The target is a response regulator receiver protein from Petrotogaceae, and the sequence used here may be one domain of it. Its site spans several helices and neighbouring loops and strands, with nonpolar patches bordered by charged side chains.

Target sequence: MSKILVVDDEENIRTLIKEELEDAGYEVFCAPNAKKALEILDNNKDIEIICTDIEMPDVNGLELAAEIRKKYSNKKIIFLTAYSHYKSEMASWAADAYVVKSMDLTELIDTIKNLIKIK

The starting design is an 83-residue minibinder: GNPLTPEEEAEEQRLYRRLRGLIAKPLERFQRAFEALERAGPGDPEARERYKEAALALMKVRQKHREEFNTFWLLYQARRRAQ

Every structure and binding effect described here is computed, not measured.

Two binder helices meet the target. Binder Tyr16, Leu19, Arg20 and Ile23 on the first join Phe69 and Phe72 on the second around target Trp93, while binder Arg62, Gln63 and Arg66 engage target Asp96. Each variant is made from, and compared with, the best design so far, called the working design.

Swapping Leu58 to Tyr, in the second helix, leaves predicted binding essentially unchanged. The leucine only grazes target Tyr86, whereas the tyrosine hydrogen-bonds to the backbone of target Ser92. Elsewhere one hydrogen bond forms and another breaks, and the working design keeps its leucine.

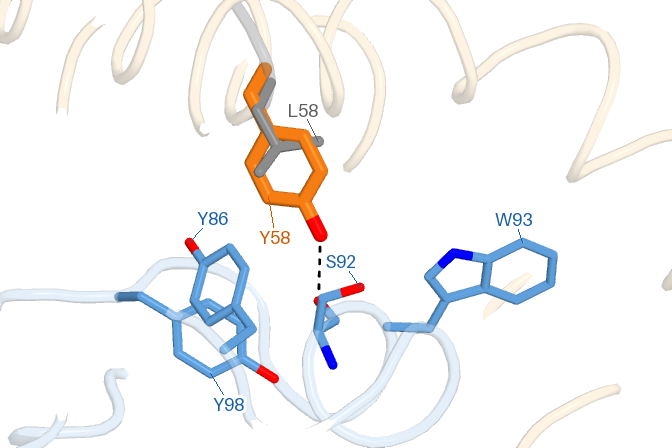
Leu58 to Tyr near target Tyr86 and Ser92, with the old side chain gray, the new one orange and target residues blue. Only one of the repeated predictions is pictured each time, with dashes for its possible hydrogen bonds; the text follows the consensus of the predictions, so the two can differ.

With Phe30 to Glu, in the first helix, predicted binding is improved. The phenylalanine rests against target Tyr86, but the glutamate has no lasting partner. The gains lie on the second helix: binder Lys52 forms a salt bridge with target Asp110, and binder Leu56 and Met59 reach target Asn114 and Thr111, respectively. Removing the ring may let the binder settle differently, at the cost of a few other contacts. Glu30 is carried forward.

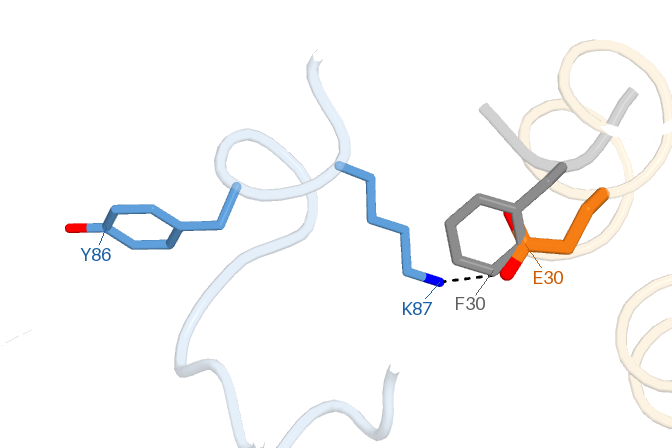
Phe30 to Glu beside target Tyr86 and Lys87.

The Lys52 to Tyr variant comes out behind in the prediction. Tyrosine lies against target Glu107 but, being neutral, cannot replace the salt bridge to target Asp110, and binder Met59 and Trp73 also lose some packing. This acidic patch appears to prefer a positive partner, and Lys52 stays.

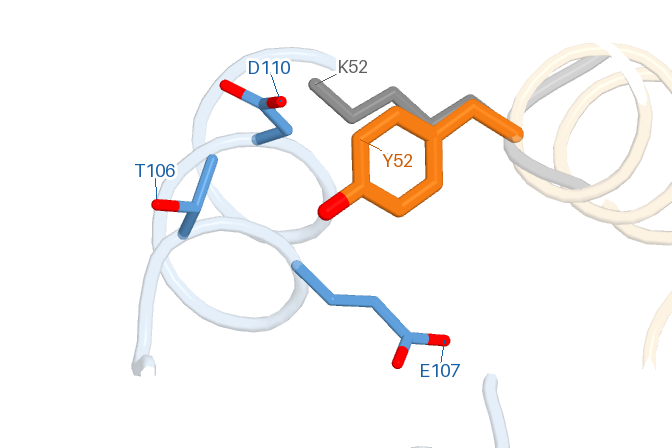
Lys52 to Tyr with target Glu107 and Asp110.

Changing Leu19 to Val is expected to give a weaker binder. Both residues touch target Trp93, but binder Tyr16 and Phe72 now lose contact with target Met90. The shorter, beta-branched valine probably disturbs the surrounding hydrophobic cluster, and the swap is dropped.

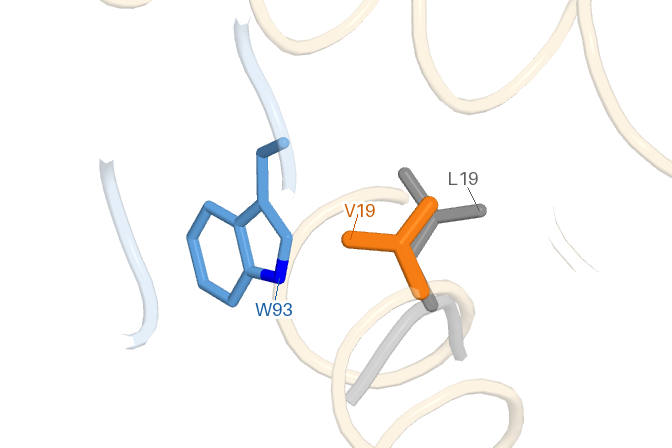
Leu19 to Val next to target Trp93.

Trp73 to Phe, in the second helix, is predicted to strengthen binding. The smaller ring keeps target Leu62, Ala66, Arg69 and Ala94, gives up Met90 and Trp93, and adds Ala65. Binder Gln77 also comes to rest on target Leu62. This alanine-rich surface may accommodate a single ring more easily than a bulky indole. Phe73 joins the working design.

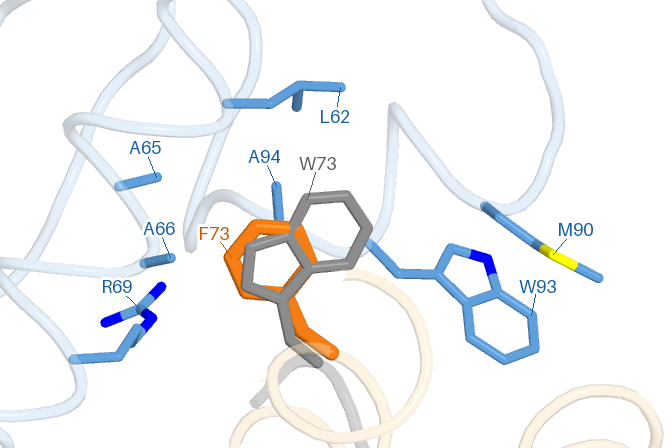
Trp73 to Phe among target Leu62, Ala65, Ala66, Arg69 and Ala94.

Phe34 to His, in the first helix, makes little difference to predicted binding. Packing against target Ser84 and Met103 gives way to a glancing contact with target Lys87, which suggests that the packing contributes little. Phe34 remains.

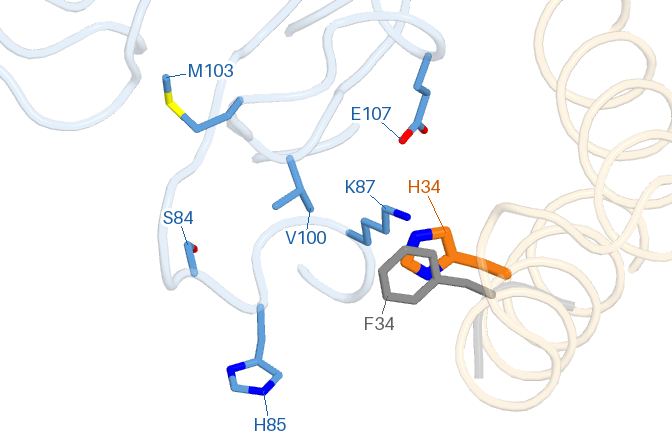
Phe34 to His near target Ser84, Lys87 and Met103.

Near the binder's C-terminus, Arg81 to Asn comes out about level in the prediction. Both side chains merely brush target Glu63, so there is little interaction to lose, and the swap is not adopted.

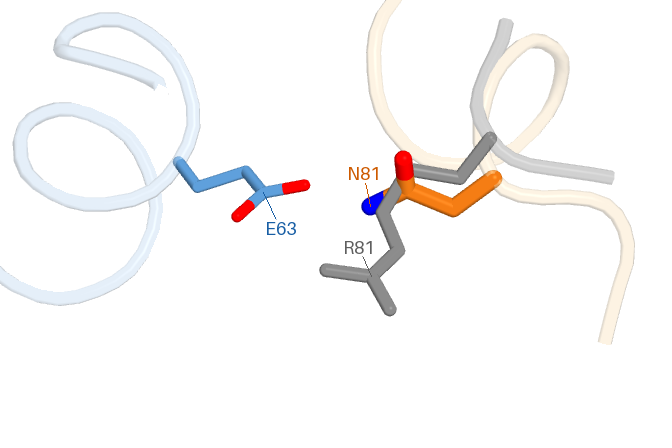
Arg81 to Asn beside target Glu63.

With Arg81 to Ala, predicted binding is again unchanged. Alanine gives up even the faint contact with target Glu63, implying that the long, charged side chain is dispensable. The working design stays as it is.

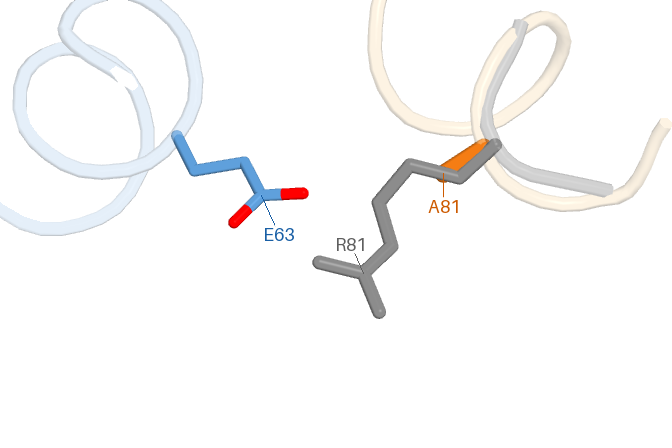
Arg81 to Ala, shown with target Glu63.

Tyr76 to Met, in the second helix, is expected to bind about as well as the working design. Either residue lies against target Met90, so a flexible nonpolar chain seems able to stand in for the ring. Tyr76 is retained.

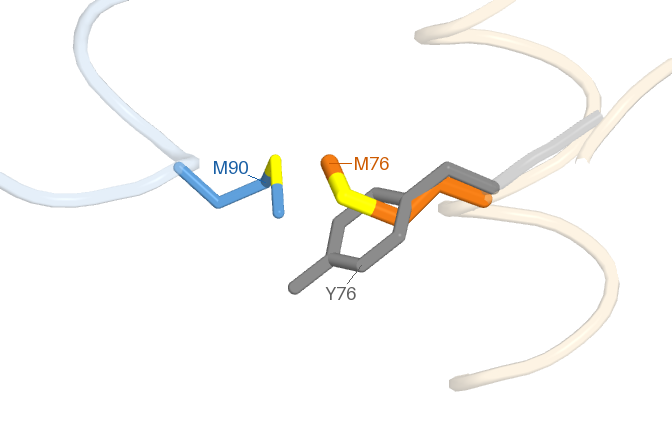
Tyr76 to Met next to target Met90.

The Arg81 to His variant shows no clear change in predicted binding. Histidine sits more firmly against target Glu63 than arginine does, but the added contact brings no evident benefit and the swap is set aside.

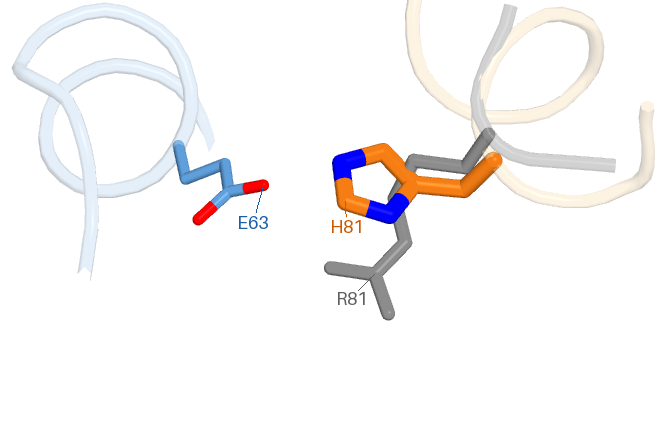
Arg81 to His near target Glu63.

Swapping Phe34 to Glu leaves the prediction about where it was. A salt bridge to target Lys87 replaces the packing on target Ser84 and Met103. Aromatic, polar and acidic residues thus fare alike here, and the working design keeps phenylalanine.

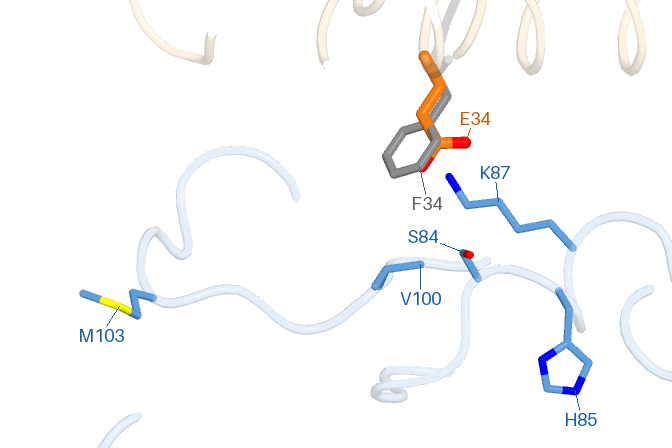
Phe34 to Glu with target Ser84, Lys87 and Met103.

When Tyr16 to Pro, Ile23 to Val and Phe73 to Leu are combined, predicted binding is reduced. Proline keeps target Met90 but loses the tyrosine's contact with target Trp93 and its hydrogen bond to target Glu89; it also tends to disrupt helices. Valine still reaches target Trp93, while leucine loses target Leu62 and Arg69. The proline is a plausible cause, but the effects cannot be separated, and none of the swaps is kept.

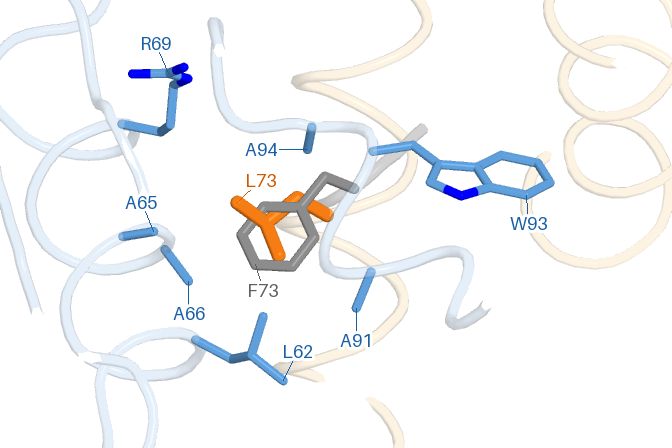
Phe73 to Leu among target Leu62, Ala65, Ala66, Arg69 and Ala94.

Phe73 to Thr leaves predicted binding roughly unchanged. Threonine holds only target Ala66 and Ala94, losing Leu62, Ala65 and Arg69, so the contacts do not explain the tie. It suggests that the earlier gain here owes more to removing tryptophan than to any special fit of phenylalanine. Phe73 stays.

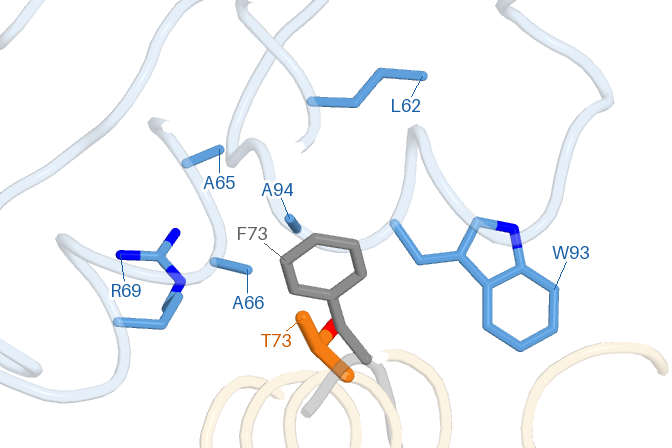
Phe73 to Thr near target Ala66, Arg69 and Ala94.

A variant carrying Phe34 to Glu, Met59 to His and Phe69 to Trp comes out far behind in the prediction. No reliable bound arrangement emerges, so its contacts cannot be described. Since Glu34 alone is tolerated, suspicion falls on the other swaps or on the combination. Polar histidine may suit target Leu115 and Ile118 less well than methionine does, and tryptophan may crowd target Trp93 where phenylalanine fits. The variant is discarded.

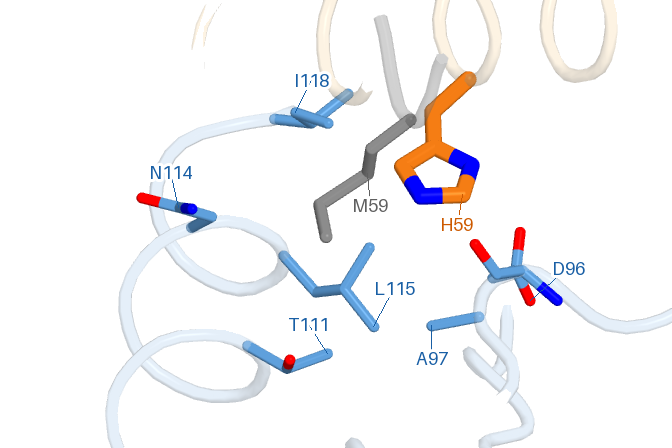
Met59 to His with target Thr111, Asn114, Leu115 and Ile118.

Phe69 to Met is predicted neither to strengthen nor to weaken binding appreciably. Methionine preserves the contact with target Trp93, which suggests that nonpolar surface is enough without an aromatic ring. The working design keeps Phe69.

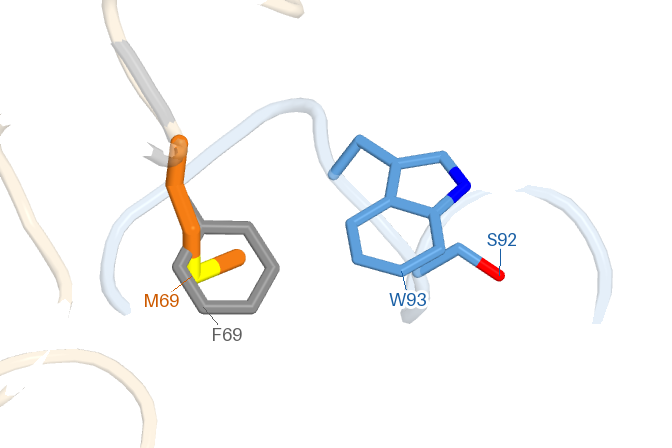
Phe69 to Met beside target Ser92 and Trp93.

Together, Leu58 to Tyr, Asn70 to Ile and Arg81 to Gln come out ahead in the prediction. Neither residue at position 58 now makes a stable target contact, and position 81 still only skims target Glu63. Isoleucine loses the asparagine's hydrogen bond to target Arg69 but continues to lie against it, while binder Arg62 gains a hydrogen bond to the backbone of target Trp93. The earlier ties at positions 58 and 81 make Ile70 a tempting explanation, but no variant isolates it. All three swaps are carried forward.

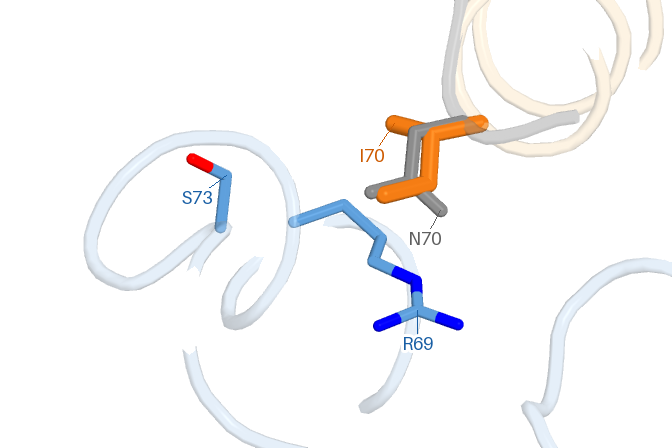
Asn70 to Ile near target Arg69 and Ser73.

With Phe73 to Tyr, predicted binding holds steady. The tyrosine hydrogen-bonds to the backbone of target Leu62 and still covers target Ala65, Ala66 and Ala94, but no longer packs against target Leu62 or Arg69. Gain and loss may cancel, and Phe73 is retained.

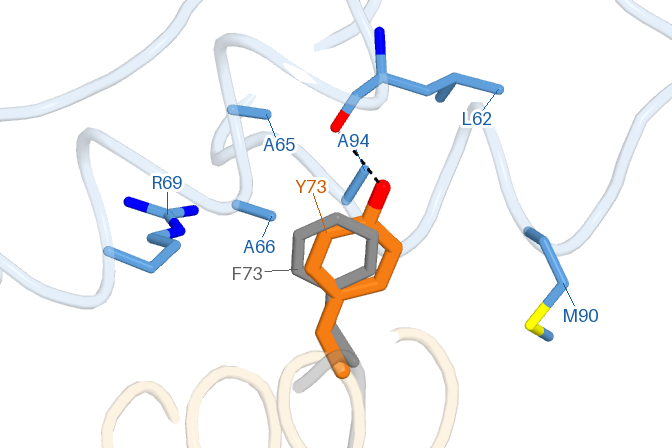
Phe73 to Tyr among target Leu62, Ala65, Ala66 and Ala94.

The Ile70 to Tyr variant is expected to be a weaker binder. Tyrosine keeps the contact with target Arg69 and adds packing and a hydrogen bond with target Asp96. However, binder Arg66 loses its hydrogen bonds to the backbone of target Ser73 and Lys75. The large ring probably displaces a neighbour whose bonds are worth more than its own, and Ile70 stays.

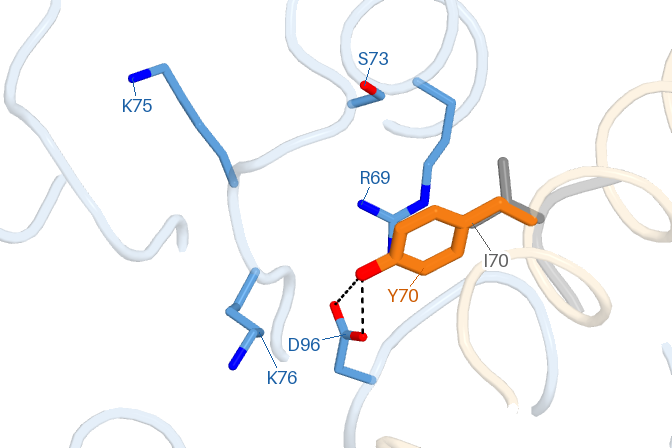
Ile70 to Tyr with target Arg69, Ser73, Lys75 and Asp96.

The best design overall carries Phe30 to Glu, Leu58 to Tyr, Asn70 to Ile, Trp73 to Phe and Arg81 to Gln. It comes out far ahead of the starting design in the prediction, and its interface is modelled with confidence.

Final sequence: GNPLTPEEEAEEQRLYRRLRGLIAKPLEREQRAFEALERAGPGDPEARERYKEAALAYMKVRQKHREEFITFFLLYQARRQAQ

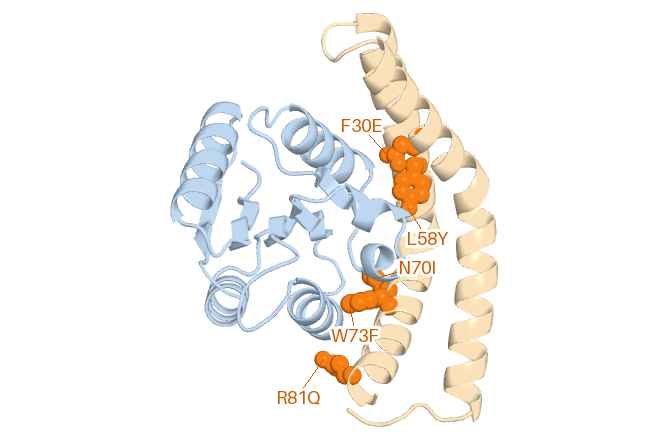
The whole final complex, with the target pale blue, the binder pale orange and the side chains that differ from the start as orange spheres.

The predictions favor a binder that surrounds target Met90 and Trp93 with nonpolar surface, supplied chiefly by binder Tyr16, Leu19, Ile23, Phe69, Phe72 and Tyr76. Leucine is preferred to valine at position 19, whereas methionine can serve at 69 or 76. Binder Met59 covers a second patch at target Leu115 and Ile118. At position 73, facing the target's alanines, phenylalanine is preferred to tryptophan, and tyrosine or threonine does about as well as phenylalanine.

Around these patches, the predictions favor a positive residue at binder position 52 opposite target Asp110, and an intact network from binder Arg62, Gln63 and Arg66 to target Asp96 and the nearby backbone. Position 30 does better as glutamate than as phenylalanine, while 34 and 81 accept varied chemistry. The changes to avoid are tyrosine at 52 or 70, valine at 19, and the combinations containing Pro16 or His59 with Trp69.